The site on this BrnT family toxin, a bacterial protein, poses a mixed chemical problem. It has a hydrophobic patch that needs covering, exposed backbone that needs hydrogen-bonding partners, and charged side chains that are costly to strip of water. Here a 66-residue minibinder has to deal with all three. All the structures and outcomes below come from a predictive model, not from measurement, and real binding may differ.

Target sequence: MFEWDSKKADSNEAKHGVSFEEASRAFFDPGGLDGEDLAHSLKEERRYRLAQSVAGNLLVIVYTIRSRGHEKTIRLISARPANHKEKTRYQDAED

Starting binder: MSSEYSYKKTVIDSDGEEIEFLVILDGDEAMVILLNKSFDPSKAKEIRSIGKRVYEEAMEEIRKSQ

Co-folded model of the target and the binder:
């Protein structure tokens, strides 16, 4: 389901205090907001997700969706806590 | 069965545009990921509301299968 580079996960956690295990749980937030990254990679479009983890931390997650035959895999690239503007965006989408 | 299944769900918004979601079922949990045109701030509330409805439908299907 989820995949990531373990070295990137370790460096991301050292830098941002967010494990990719926690970030993966934010994909189960039904209120999560997804978007396309403006700077696309050569082969895969990077996407971002603004969503809460099970711990209640609002995160910004950069990811791609990979297809392997009929299966979909979410590849995590980075994860960090949301800033104040991003928290406001998440709250303002509340209906 | 395997721990996950996925499908696409398409919903028509108030402007008649197709909104496409990837739905992934993993045991008793569901993920709903918007696949297209996520960055119109004027539509963010509508898209989120539709996505939550898609999520509730997926969770209902999971509950019925148990």
């Amino acid at each position: 389901m989820f995949e990531w580079d373990s070295k990137k996960a370790d460096s991301n956690e050292a830098k941002h205090g967010v494990s990719f295990e926690e970030a993966s749980r934010a994909f189960f937030d039904p209120g999560g907001l997804d978007g396309e990254d403006l700077a696309h990679s050569l082969k895969e479009e990077r996407r971002y997700r603004l969503a809460q983890s099970v711990a209640g931390n609002l995160l910004v997650i950069v990811y791609t969706i990979r297809s392997r035959g009929h299966e979909k895999t979410i590849r995590l690239i980075s994860a960090r806590p949301a800033n104040h503007k991003e928290k406001t965006r998440y709250q303002d989408a509340e209906d | 069965m395997s721990s996950e299944y996925s499908y696409k769900k398409t919903v028509i918004d108030s402007d008649g545009e197709e909104i496409e979601f990837l739905v992934i079922l993993d045991g008793d949990e569901a993920m709903v990921i918007l696949l297209n045109k996520s960055f119109d701030p004027s539509k963010a509330k509508e898209i989120r509301s539709i996505g939550k409805r898609v999520y509730e439908e997926a969770m209902e299907e999971i509950r019925k299968s148990q």

At the start, the binder's third strand lays Met31 and Ile33 against target Phe27 and Ile74, while its helix runs past target Pro30 and Ala93. Each variant is built on the current lead and compared with it.

## Variant 1: positions 34 and 49

The substitutions are Leu34 to Asn and Ser49 to Arg. Binder Leu34, in the third strand, makes backbone hydrogen bonds with target Asp34 and Arg47, while Ser49, in the helix, has no lasting contact. The pair is predicted to make the interaction stronger than the starting binder's, and becomes the current lead. Asn34 keeps those bonds, the new Arg49 forms a salt bridge with target Asp95, and binder Lys37 gains a backbone bond to target Glu36. Charge pairing plausibly helps, but neither substitution can be credited alone.

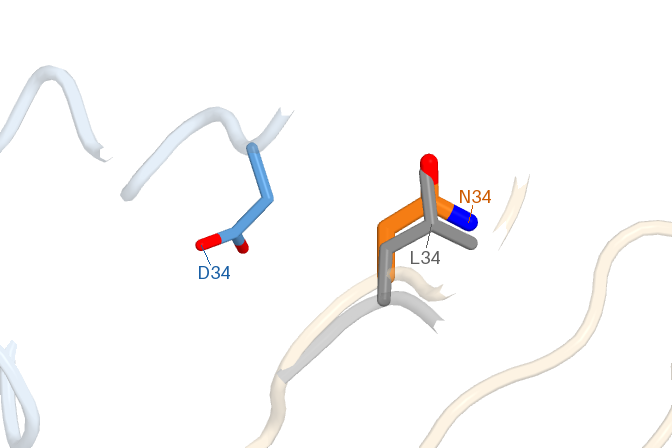
Leu34 to Asn beside target Asp34, with the old side chain gray, the new one orange and target residues blue. Dashes in these pictures mark polar contacts in a single prediction; the text counts only contacts that most of the models share.

## Variant 2: positions 48 and 52

In the helix, Arg48 goes to Trp and Lys52 to Phe. Arg48 hydrogen-bonds to the backbone of target Gly31, Tyr90 and Ala93, and Lys52 rests on target Pro30. Per the model, binding moves sharply downward. Trp48 touches target Gly31, Ala93 and Glu94 without those bonds, and Phe52 stays on Pro30. Large rings may fit poorly here, though either could be responsible.

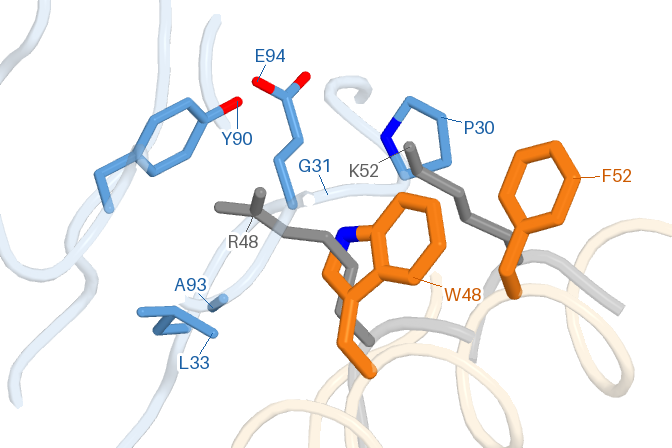
Arg48 to Trp and Lys52 to Phe, with target Pro30, Gly31, Tyr90, Ala93 and Glu94.

## Variant 3: position 56

Glu56 to Arg reverses a helix charge that has no persistent target contact. It is a neutral change for predicted binding, so the lead stays. Arg56 finds no partner either, which probably explains the indifference, although binder Lys37 loses its backbone bond to target Glu36.

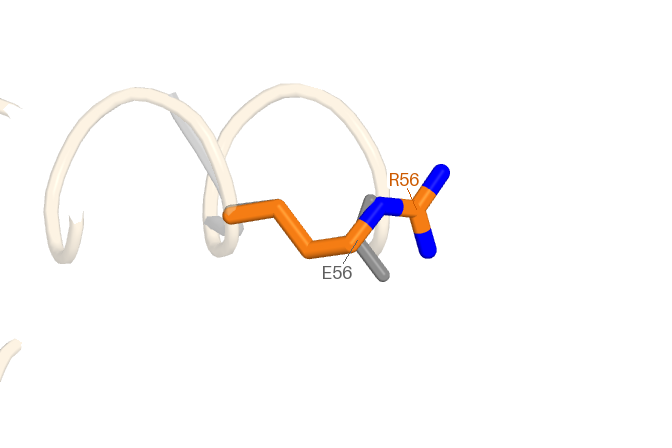
Glu56 to Arg, with no target residue close enough to draw.

## Variant 4: positions 44 and 48

This variant combines Ala44 to Ile with Arg48 to Tyr. Ala44, in the helix, only grazes target Leu33 and Ala93, while Arg48 bonds to the target backbone. The pair is likely a setback. Ile44 reaches target Leu33, Arg89 and Ala93, and Tyr48 sits against Gly31, Ala93 and Glu94 without the hydrogen bonds. A ring at 48 is again a suspect, though Ile44 could contribute.

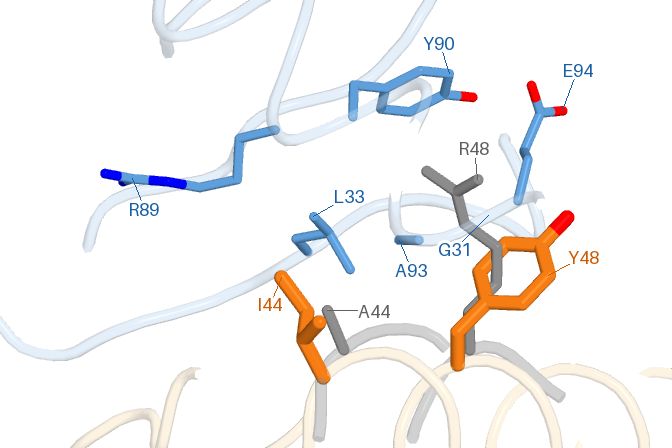
Ala44 to Ile and Arg48 to Tyr, with target Gly31, Leu33, Arg89, Tyr90, Ala93 and Glu94.

## Variant 5: positions 29 and 52

Here Glu29 goes to Ile and Lys52 to Arg. Glu29, in the third strand, pairs with target Arg25 and leans on Phe28, and Lys52 contacts target Pro30. Relative to the current lead, the modelled interaction is weaker. Ile29 keeps Phe28 but loses the salt bridge, while Arg52 trades Pro30 for a bridge to target Glu94. Binder Glu4 also leaves target Met1. The new bridge apparently cannot cover the losses.

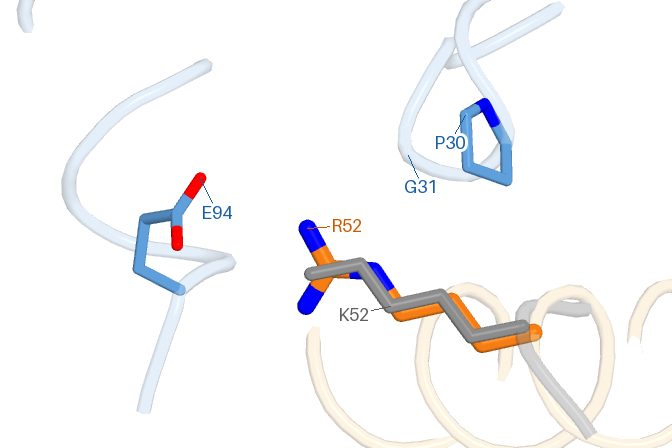
Lys52 to Arg, with target Pro30, Gly31 and Glu94.

## Variant 6: position 48

Arg48 to Asn, on its own, shortens the side chain that bonds to target Gly31, Tyr90 and Ala93. Computed binding moves neither up nor down, and the lead is unchanged. Asn48 retains the Gly31 bond and touches Ala93. Arginine's full network therefore seems dispensable, which points toward bulk or shape as the trouble with the rings.

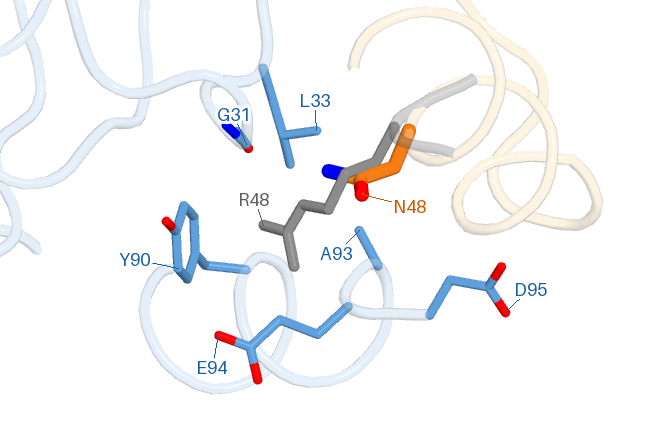
Arg48 to Asn, with target Gly31, Tyr90, Ala93 and Glu94.

## Variant 7: position 51

Gly51 to Gln adds a side chain at a helix position with no regular target contact. Introduced into this binder, it is a predicted improvement, and it joins the lead. Gln51 hydrogen-bonds to the backbone of target Pro30 and Gly32. Its amide probably satisfies exposed groups on that loop, and replacing glycine may also steady the helix.

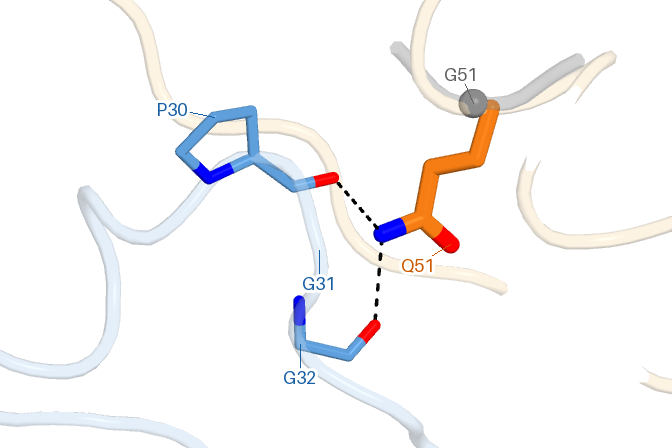
Gly51 to Gln, with target Pro30, Gly31 and Gly32.

## Variant 8: position 64

Lys64 to Ala trims a residue near the end of the helix that does not engage the target. This is likely a wash and is not kept. Ala64 makes no contact either, so the position presumably lies outside the interface.

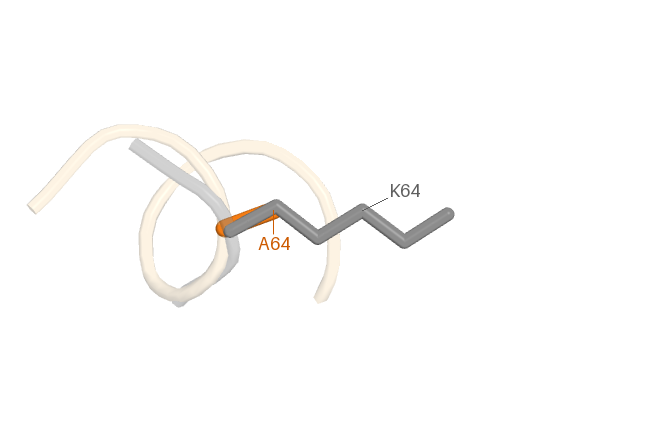
Lys64 to Ala, with no target residue within drawing range.

## Variant 9: position 20

Glu20 to Thr changes a second-strand residue with no stable target partner. The interaction is predicted to be neither stronger nor weaker, and Glu20 stays. Thr20 is also clear of the target. Elsewhere binder Glu4 approaches the like charge of target Glu71, at no evident cost.

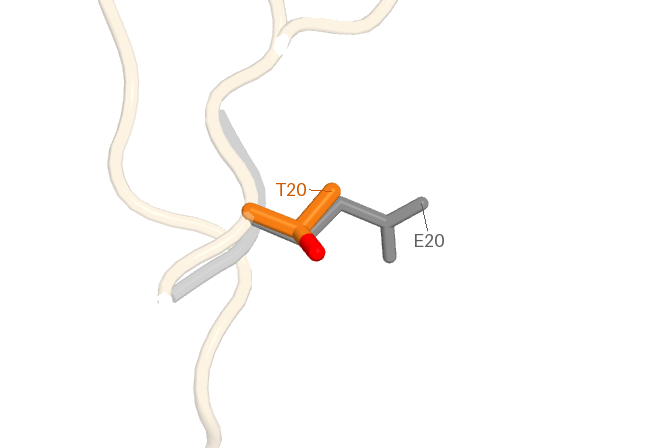
Glu20 to Thr, with no target residue near enough to show.

## Variant 10: position 48

Arg48 to Ser replaces a side chain that, in the current lead, bonds to the backbone of target Gly31 and Tyr90, touches Ala93 and pairs with Glu94. Per the model, binding holds level, so the lead stands. Ser48 only brushes Ala93. Perhaps arginine's contacts roughly repay the cost of desolvating and ordering it, leaving little net gain.

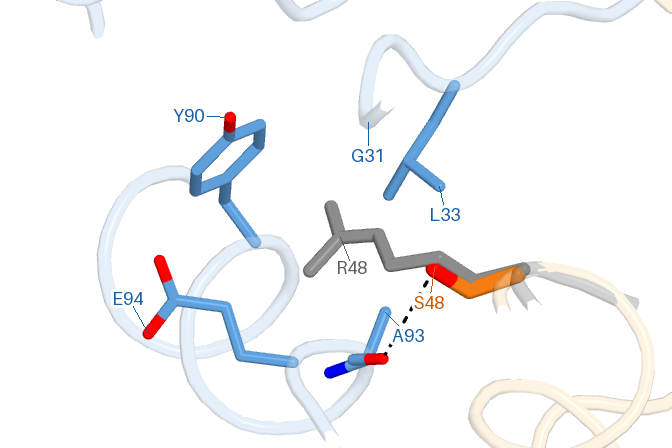
Arg48 to Ser, with target Gly31, Tyr90, Ala93 and Glu94.

## Variant 11: positions 37 and 48

Lys37 to Arg comes with Arg48 to Tyr. Lys37, in a loop, lies against target Glu36 and bonds to it backbone to backbone, while Arg48 spans target Gly31, Tyr90, Ala93 and Glu94. Together they are a setback for predicted binding. Arg37 keeps its contacts and adds a salt bridge to Glu36. Tyr48 loses the polar contacts, and binder Lys45 leaves target Ala93. Since serine is tolerated at 48, the ring itself is the likelier problem.

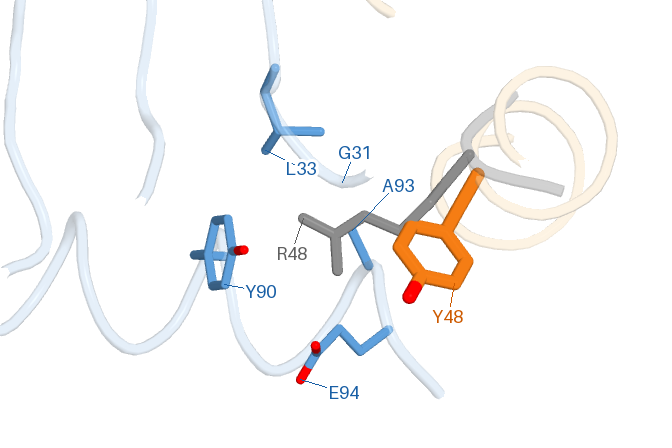
Arg48 to Tyr, with target Gly31, Tyr90, Ala93 and Glu94.

## Variant 12: position 55

Tyr55 to Trp enlarges the helix residue resting on target Pro30. It is likely a wash, and Tyr55 remains. Trp55 covers the same proline, suggesting that either aromatic face serves.

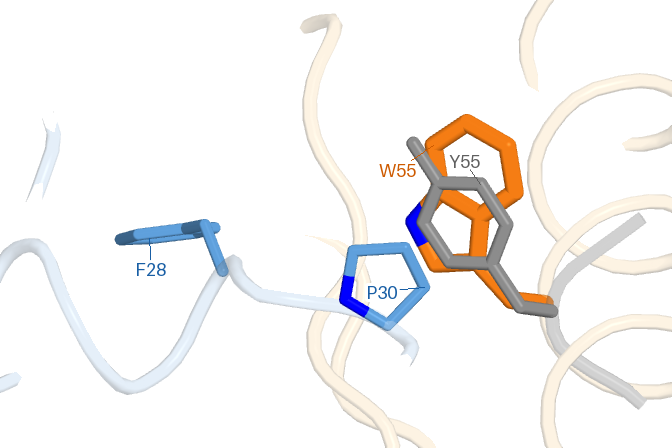
Tyr55 to Trp, with target Phe28 and Pro30.

## Variant 13: positions 6 and 44

The substitutions are Ser6 to Gln and Ala44 to Met. Ser6, in the first strand, skims target His70 and Lys72, and Ala44 touches target Ala93. The modelled interaction is about as strong as before, so neither is adopted. Gln6 meets target Glu71 and bonds to the Lys72 backbone, while Met44 reaches target Leu33, Arg89 and Ala93. Binder Leu22 loses target Ile65, which may offset these gains.

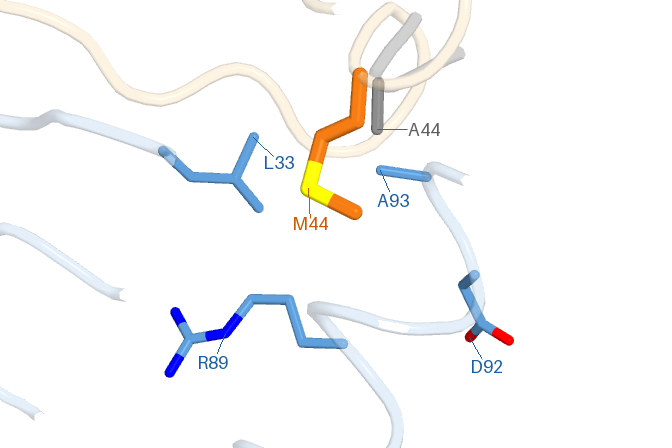
Ala44 to Met, with target Leu33, Arg89, Asp92 and Ala93.

## Variant 14: position 49

Arg49 to Tyr removes a binder charge that, in this lead, only lightly touches target Asp95. Computed binding moves downward. Tyr49 finds no partner, and binder Glu4 sits near target Glu71. Even a loosely held positive charge may be useful beside the target's acidic tail.

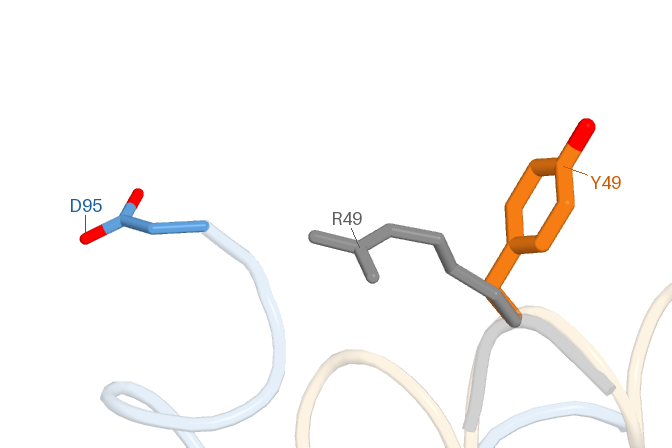
Arg49 to Tyr, with target Asp95.

## Variant 15: position 55

Tyr55 to Leu puts a branched aliphatic side chain in place of the ring on target Pro30. This is an expected setback for binding. Leu55 still touches the proline, and binder Arg49 settles against target Asp95, but binder Val32 loses a backbone bond to the target's own Arg49. Prolines stack well on aromatic rings, which could explain why Trp serves and Leu does less well.

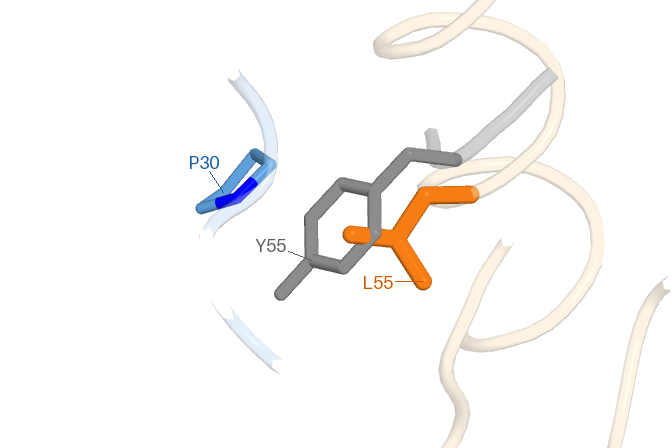
Tyr55 to Leu, with target Pro30.

## Variant 16: position 34

Asn34 to Lys alters the strand residue whose backbone bonds to target Asp34 and Arg47. It is likely a setback. Lys34 engages Asp34 and binder Phe39 gains target Leu33, but the bond to Arg47 disappears, as does the one from binder Val32 to target Arg49. A positive charge near those arginines may disturb the strand's fit.

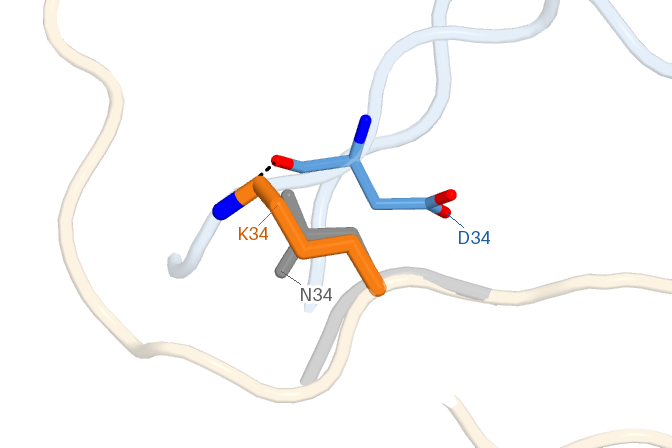
Asn34 to Lys, with target Asp34.

## Variant 17: positions 26 and 39

Asp26 goes to Val and Phe39 to Tyr. Asp26, in the second strand, has marginal contact with target Phe28, and Phe39, in a loop, grazes target Asp34 and Arg89. The pair is predicted to strengthen the interaction and is carried forward. Val26 lies against target Met1, while Tyr39 only brushes target Leu33, Asp34 and Arg89. Swapping a charge for a nonpolar group beside the hydrophobic patch is a plausible reason, but neither substitution is tested separately.

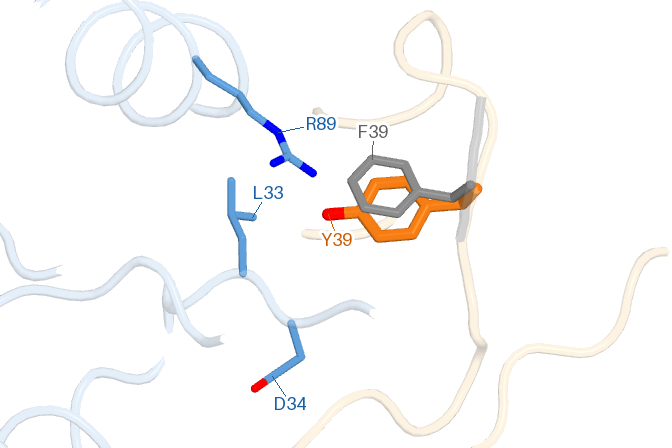
Phe39 to Tyr, with target Leu33, Asp34 and Arg89.

## Variant 18: positions 4 and 45

Glu4 to Lys and Lys45 to Glu reverse two charges. Glu4, in the first strand, touches target Met1, and Lys45, in the helix, lies along target Ala93, Glu94 and Asp95. Per the model, binding falls. Lys4 keeps Met1, while Glu45 loses Ala93 and remains beside both acids. Repulsion there seems likely, although Lys4 may share the blame.

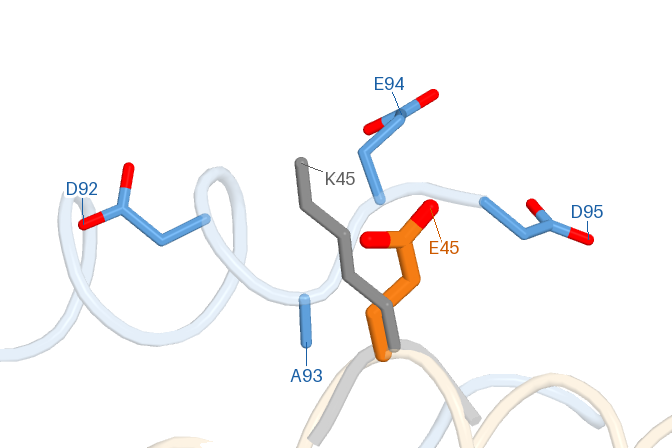
Lys45 to Glu, with target Asp92, Ala93, Glu94 and Asp95.

## Variant 19: positions 4 and 48

This variant pairs Glu4 to Met with Arg48 to Met. Glu4 contacts target Met1, and Arg48 has polar links to target Gly31, Tyr90 and Glu94. The change is neutral for predicted binding and is not kept. Met4 adds target Glu71, and Met48 nestles among target Gly31, Leu33, Tyr90, Ala93 and Glu94. Binder Leu35 loses its backbone bond to target Arg47, and Lys45 leaves Glu94. A flexible chain seems to fit at 48 where rigid rings struggle.

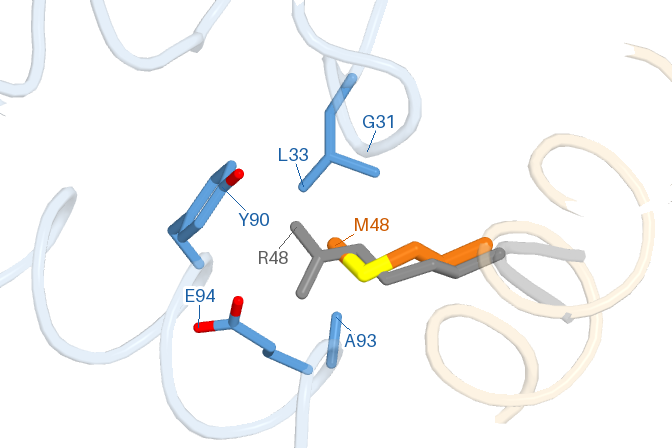
Arg48 to Met, with target Gly31, Leu33, Tyr90, Ala93 and Glu94.

## What this target wants

The best design overall is variant 17, carrying Asp26 to Val, Leu34 to Asn, Phe39 to Tyr, Ser49 to Arg and Gly51 to Gln. It is predicted to bind far better than the starting binder, with a confidently modelled interface.

Final binder: MSSEYSYKKTVIDSDGEEIEFLVILVGDEAMVINLNKSYDPSKAKEIRRIQKRVYEEAMEEIRKSQ

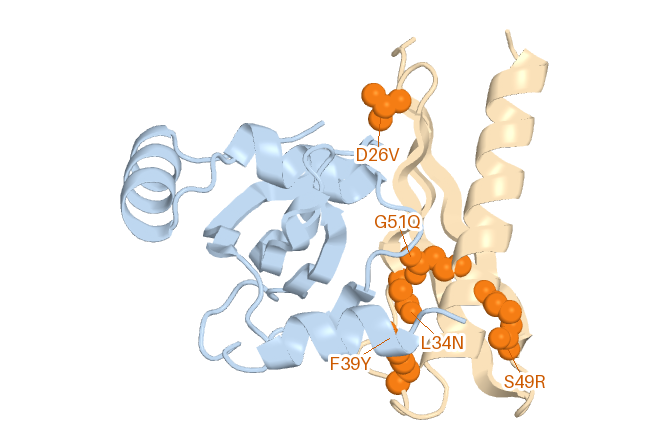
The final complex, with the target pale blue, the binder pale orange and side chains that differ from the start as orange spheres.

The predictions favor nonpolar cover over target Met1, Phe2, Phe27, Phe28, Ile65 and Ile74. Binder Leu22, Ile24, Val26, Met31 and Ile33 supply it, though only position 26 is varied here. Alongside, binder Val32, Asn34, Leu35 and Lys37 make backbone bonds to the target, and Glu29 pairs with target Arg25.

On the helix, the predictions favor Gln51 for the backbone of the target's Pro30 loop and an aromatic ring at 55 for the proline itself. They also favor positive charge at 49, and probably 45, facing target Glu94 and Asp95. Position 48 accepts small or flexible side chains despite arginine's extensive contacts, and the substitutions at 20, 56 and 64 make little difference.

The model argues against Lys at 34, Tyr at 49 and Leu at 55. On the weaker evidence of paired substitutions, it also disfavors aromatics at 48, an acid at 45, and replacing Glu29 or Lys52.